# Side-chain swaps in a nanobody against a plasmid stabilization protein

The target is a plasmid stabilization protein from Bacteroidota: MSFVVKWTTEAKFTLNQNLDYLSKEWDVLTINNFLDRIDEVVNSIQQNPKLYPVYRKSDQVYKCVINKHITLFYRVSKSANRIDLITFWNTHQDPESLKI

The starting nanobody, numbered sequentially along its chain: EVQLLESGGGLVQPGGSLRLSCAASGFISPLSFMSWVRQAPGKGPEWVSGILVIGDKKYYADSVQGRFTISRDNSKNTLYLQMNSLRAEDTAVYYCARARYVIGIGRGRVSGILSRGQGTLVTVSS

Predicted starting complex, target first:
Amino acid sequence: MSFVVKWTTEAKFTLNQNLDYLSKEWDVLTINNFLDRIDEVVNSIQQNPKLYPVYRKSDQVYKCVINKHITLFYRVSKSANRIDLITFWNTHQDPESLKI
Amino acid sequence: EVQLLESGGGLVQPGGSLRLSCAASGFISPLSFMSWVRQAPGKGPEWVSGILVIGDKKYYADSVQGRFTISRDNSKNTLYLQMNSLRAEDTAVYYCARARYVIGIGRGRVSGILSRGQGTLVTVSS
């Protein structure tokens, strides 16, 4: 019994922003490895939503480091059997700008 | 399983236009890279164009840049290739492919194809 994954508008937007940034500097192989890593993470949290460290326990937000530049924040709603991908946050941004 | 069905091929004169369609059945992940790959008689497969489903990021081989346009209709789960200013060297069987690797942005090589259709023949001849 797997959780349903919801890609929020913010998660889609930030992923595309990061891809735009990376595509200026990265070759095709590096981009594909990045996308493969995200697929792997999403599949893993569907099977075990609490696999990665908790970020905020009060509303069940977790974080997963995708690579040295990008962290995925996601929320687990056990009652709805749903995982909300919240944002792909770039670590070069001001930490105070993170709004979850 | 994802099944892909290409259509829209045919015989066209040099300088003409043709629009290819690829209907996908089944789930397409937002992280899928959808591509058009072609194979001319007696040659190996050549990547033509691709699109990353999430965010509609589009890529073209140098040989088709400015002449071909890739697009996607999410509501119909369909990939398109608009081919303009066709040349004899564009003659090939065109395949729709789901792939993880984008080899051949400007280099013409293909790897990492996860699934593809049976292809649709495009012939550019007088």

All structures and outcomes here are computed predictions, and none is measured in a lab.

Design 1. What do I54->V and G55->S do to the starting nanobody? In its CDR2 loop, I54 rests against target W7, K12 and L15, while G55 grazes target N16. Prediction: A large predicted gain. V54 keeps only the contact with target W7, and S55 hydrogen-bonds to target N16, which binder K57 now also touches. The new bond and a better fit at 54 may both contribute. This design becomes the template, the best so far, on which further swaps are made.

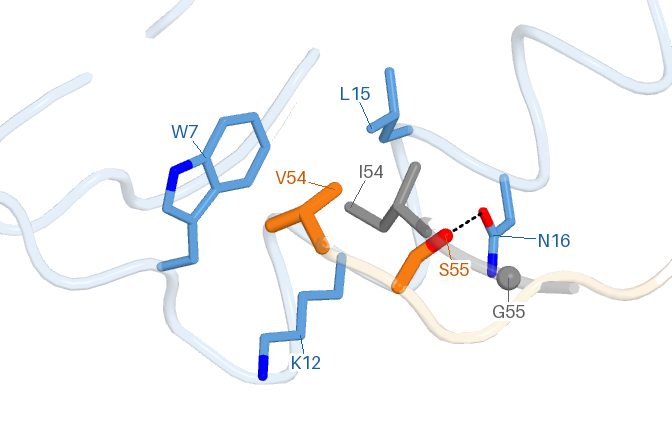
I54->V and G55->S, with old side chains in gray, new ones in orange and target W7, K12, L15 and N16 in blue. Only one of the repeated predictions is pictured each time, with dashes for its possible hydrogen bonds; only those that persist from model to model count as bonds in the text.

Design 2. How does the template respond to K57->T and I105->A? K57 in CDR2 touches target N16 and forms a salt bridge with target D20; I105 in CDR3 brushes target S23. Prediction: Predicted affinity decreases sharply. T57 hydrogen-bonds to target N16, and A105 makes no lasting contact. Losing the charge pair is a likely cause.

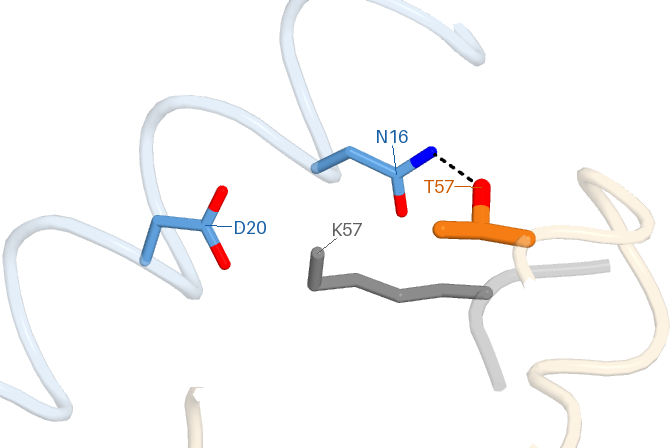
K57->T beside target N16 and D20.

Design 3. What follows from S55->Y and G106->Y? S55 hydrogen-bonds to target N16, while G106 in CDR3 has no regular partner. Prediction: The pair is expected to hurt. Y55 lies against target K12 and N16 and bonds to the backbone there, while Y106 stays free. Binder K57 loses target N16 and D20, suggesting that the bulky ring displaces it.

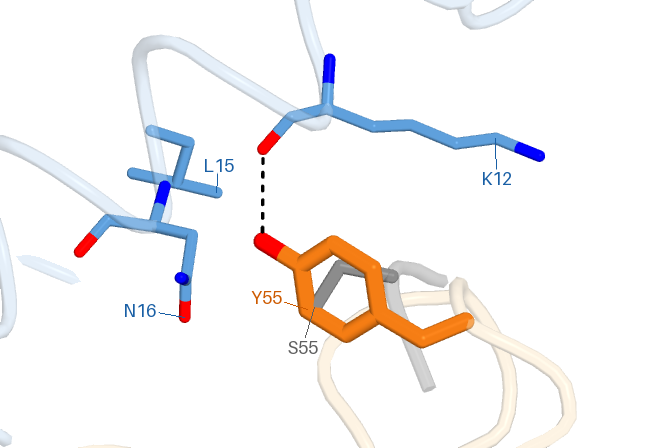
S55->Y beside target K12, L15 and N16.

Design 4. What about S29->N with V54->T? S29 in CDR1 hydrogen-bonds to target D39, and V54 leans on target W7. Prediction: This is expected to be a much weaker binder. It cannot be placed reliably on the target, so contacts offer no explanation.

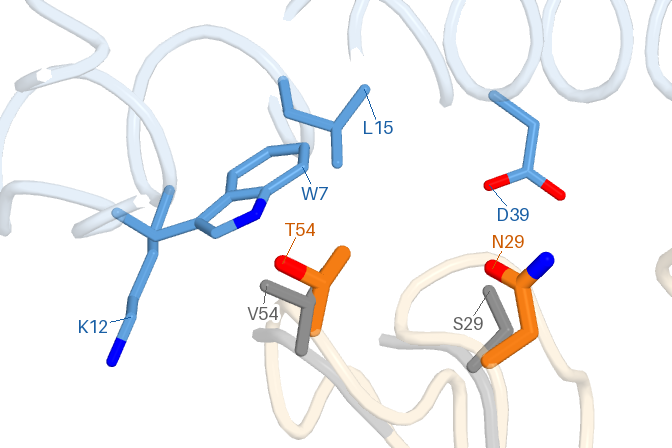
V54->T and S29->N laid onto the template's pose, with target W7, K12, L15 and D39.

Design 5. Do S55->T and I105->G make a difference? S55 bonds to target N16, and I105 only skims target S23. Prediction: Predicted affinity is about unchanged, and the template stays. T55 keeps the hydrogen bond and nestles against target K12, L15 and N16; G105 has no stable contact. Either small hydroxyl side chain seems to suit position 55.

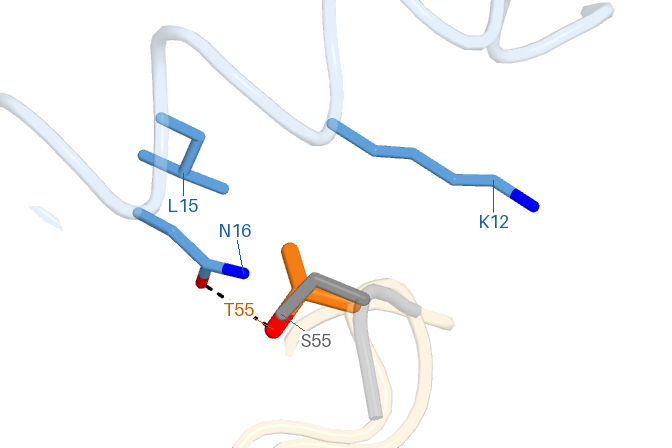
S55->T beside target K12, L15 and N16.

Design 6. How do V54->L and K57->V fare? V54 touches target W7, while K57 meets target N16 and D20. Prediction: A predicted loss. L54 reaches target W7 and K12, but V57 loses both partners, and binder S55 gives up its hydrogen bond. The added nonpolar contact probably cannot replace these polar links.

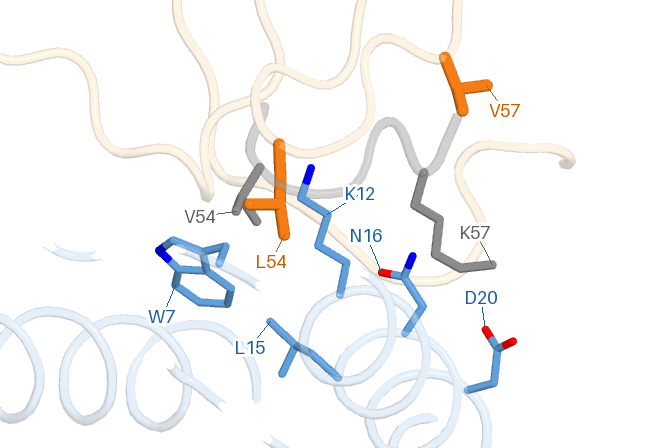
V54->L and K57->V with target W7, K12, L15, N16 and D20.

Design 7. What happens with P30->F and I105->H? P30 in CDR1 lightly touches target W7, as I105 does target S23. Prediction: The swaps are expected to hurt badly. F30 sits against target W7 and K12, H105 finds no partner, and binder K57 slips off target N16. These contacts do not readily explain so large a drop.

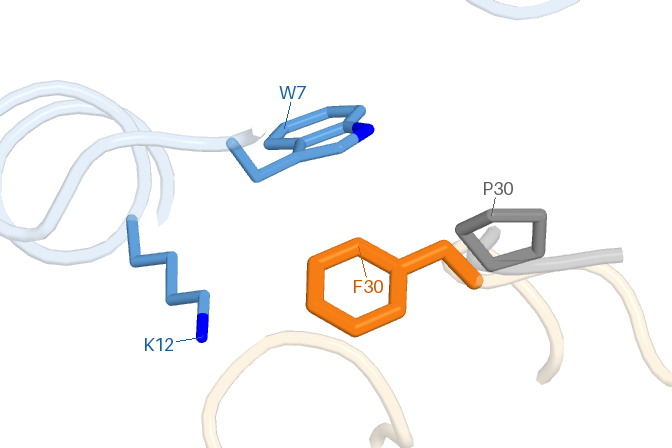
P30->F beside target W7 and K12.

Design 8. What comes of K57->R and Y101->L? K57 engages target N16 and D20; Y101 in CDR3 rests on target V28 and bonds through its own backbone to target N32. Prediction: Predicted affinity decreases. R57 keeps both partners, and L101 keeps the backbone bond but touches target L35 instead of V28. The aromatic ring may fit this nonpolar patch better, though arginine could share the blame.

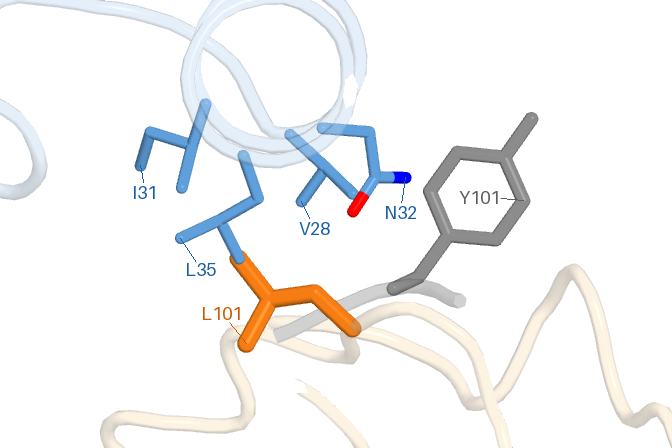
Y101->L beside target V28, I31, N32 and L35.

Design 9. Where do V54->I and I105->S lead? V54 contacts target W7, and I105 just reaches target S23. Prediction: A large predicted loss. No dependable binding position emerges, leaving the cause open. The result fits a preference for valine at 54, without isolating it.

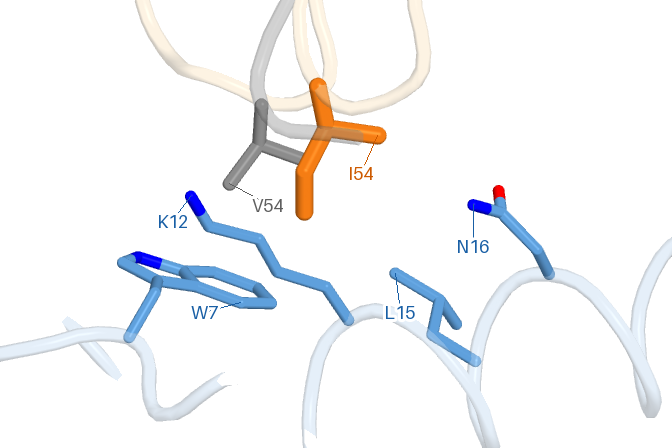
V54->I beside target W7, K12, L15 and N16.

Design 10. What if S55->T comes with I103->K? S55 bonds to target N16, while I103 in CDR3 has no lasting contact. Prediction: Predicted affinity increases, and this becomes the template. T55 behaves as in design 5. K103 lies against target S23 and V28 and hydrogen-bonds to the backbone of target S23 and W26. Since the earlier design with T55 is neutral, lysine is the likelier contributor, perhaps because its long chain carries an amine to backbone carbonyls.

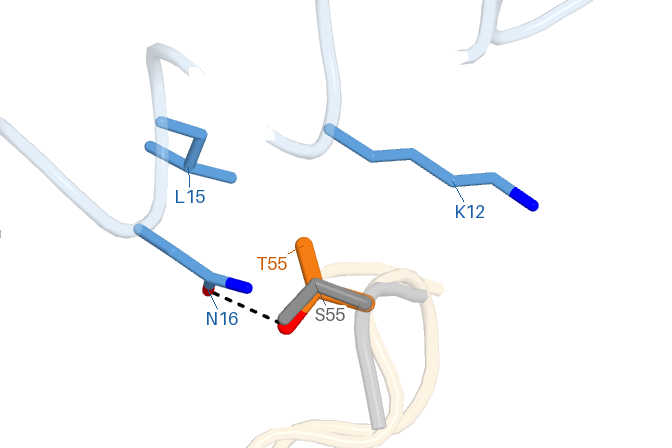
S55->T with target K12, L15 and N16.

Design 11. How do K57->A and R100->D affect this template? K57 meets target N16 and D20; R100 in CDR3 touches target N32 and forms a salt bridge with target D36. Prediction: A far weaker binder is expected. A57 hardly reaches target N16, and D100 retains only target N32. Both salt bridges vanish, and the new carboxylate may also repel target D36.

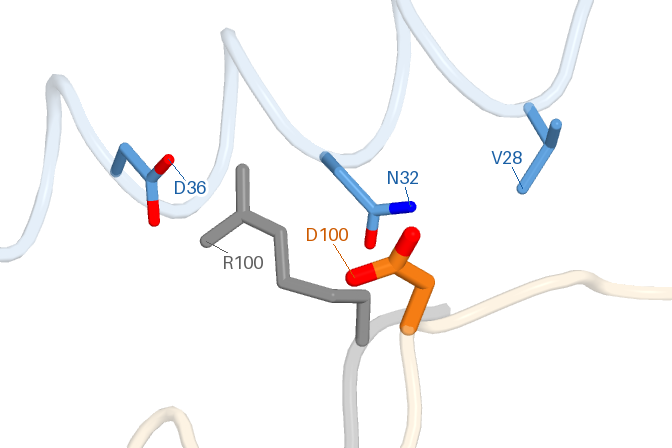
R100->D beside target V28, N32 and D36.

Design 12. What is the effect of T55->I and Y101->L? T55 sits against target K12, L15 and N16, bonding to the last; Y101 touches target I31 and bonds to target N32. Prediction: They are expected to hurt. I55 keeps its neighbors but has no hydroxyl for the hydrogen bond. L101 keeps its backbone bond but leaves target I31, and binder K103 releases target W26. Any of these losses could matter.

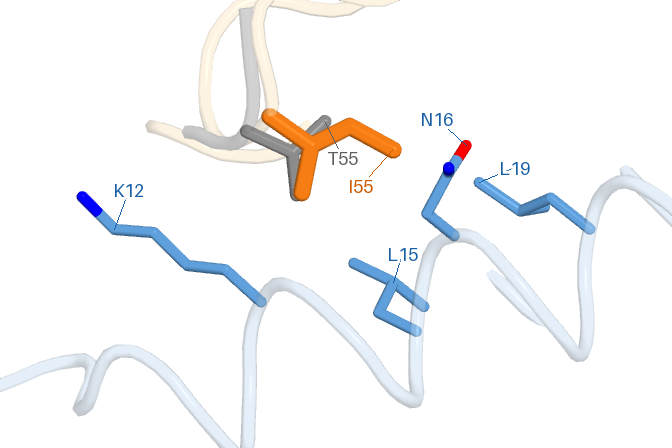
T55->I beside target K12, L15, N16 and L19.

Design 13. How about L31->H with T55->S? L31 in CDR1 nestles among target W7, I38 and D39, and T55 among target K12, L15 and N16. Prediction: Predicted affinity decreases steeply. The model finds no reliable arrangement of the complex. Serine at 55 is tolerated in an earlier template, so suspicion falls on placing polar histidine in a largely nonpolar site.

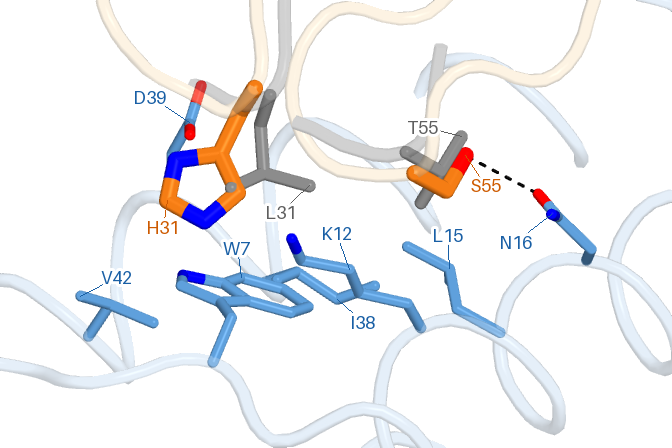
L31->H and T55->S with target W7, K12, L15, N16, I38 and D39.

Design 14. What do T55->S and A99->T bring? T55 touches target K12, L15 and N16, while A99 in CDR3 has no regular target contact. Prediction: This is expected to be a stronger binder, and it becomes the template. S55 touches target K12 and keeps the bond to target N16. T99 stays off the target, and binder K103 loses its bond to target W26. The contacts do not explain the gain; an effect on loop shape is possible.

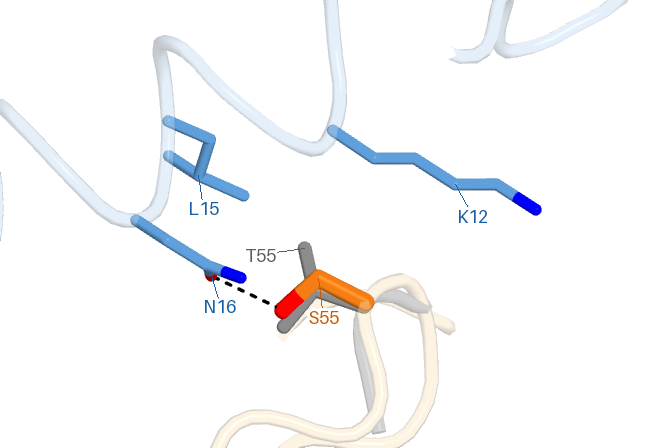
T55->S beside target K12, L15 and N16.

Design 15. What results from F33->L and R100->D? F33 in CDR1 rests on target L35, and R100 engages target N32 and D36. Prediction: A heavy predicted loss. Neither new residue holds contact with the target, and binder Y101 loses target V28. As in design 11, reversing the charge near target D36 is a plausible cause, here alongside the missing ring.

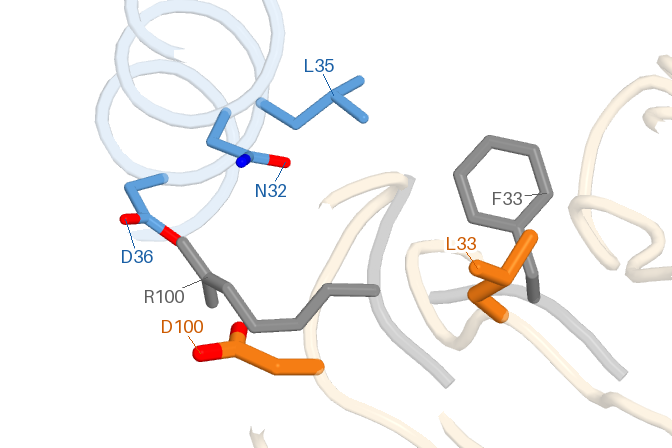
R100->D and F33->L with target N32, L35 and D36.

Design 16. How do Y101->I and S111->A play out? Y101 covers target V28 and I31 and bonds to target N32; S111 in CDR3 has no stable partner. Prediction: The pair is expected to hurt greatly. I101 keeps target I31 and the backbone bond but loses target V28, while A111 remains free. The smaller side chain probably cannot span the patch as tyrosine does.

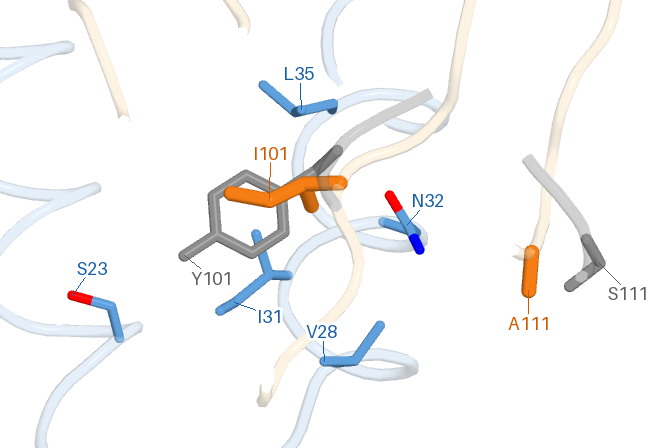
Y101->I and S111->A with target S23, V28, I31, N32 and L35.

Design 17. What changes with L31->F and K57->R? L31 touches target W7, I38 and D39; K57 lies along target N16 and L19 and pairs with target D20. Prediction: Predicted affinity decreases. F31 keeps the same neighbors, and R57 keeps the salt bridge but loses target L19. Binder K103 gains a bond to target S23, while binder S29 loses its bond to target D39. The larger side chains may fit less neatly despite their similar chemistry.

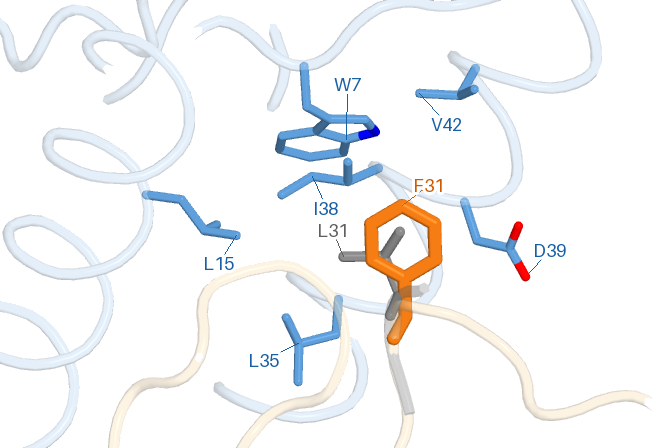
L31->F beside target W7, L15, L35, I38, D39 and V42.

The best overall is design 14, which carries I54->V, G55->S, A99->T and I103->K. It has a confidently modelled interface and is expected to be a much stronger binder than the start.

Its sequence: EVQLLESGGGLVQPGGSLRLSCAASGFISPLSFMSWVRQAPGKGPEWVSGILVVSDKKYYADSVQGRFTISRDNSKNTLYLQMNSLRAEDTAVYYCARTRYVKGIGRGRVSGILSRGQGTLVTVSS

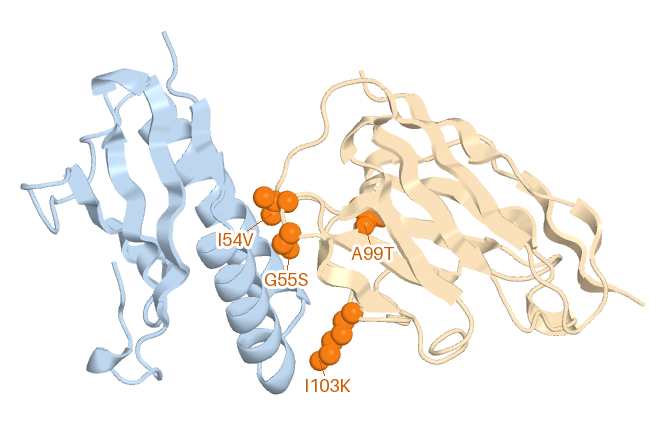
The whole final complex, with the target pale blue, the binder pale orange and side chains that differ from the start as orange spheres.

What does this target want from a binder? The predictions favor closely fitting nonpolar side chains: L31 against target W7 and I38, V54 against target W7, F33 on target L35, L52 on target L15, and the ring of Y101 across target V28 and I31.

Around these, they favor positive charges facing the target's aspartates, with K57 at target D20 and R100 at target D36. Small hydroxyl side chains supply hydrogen bonds, from S29 to target D39 and from serine or threonine at 55 to target N16. Binder T99 and K103 each accompany a predicted gain, though neither is a firm contact in the final interface.

The predictions disfavor removing either salt bridge, replacing the ring at 101 with leucine or isoleucine, putting histidine at 31, and adding bulk at 30, 31, 54 or 57, or beyond threonine at 55. Extra contacts alone do not ensure a predicted gain. Because the swaps come in pairs, each preference at a single position remains an inference.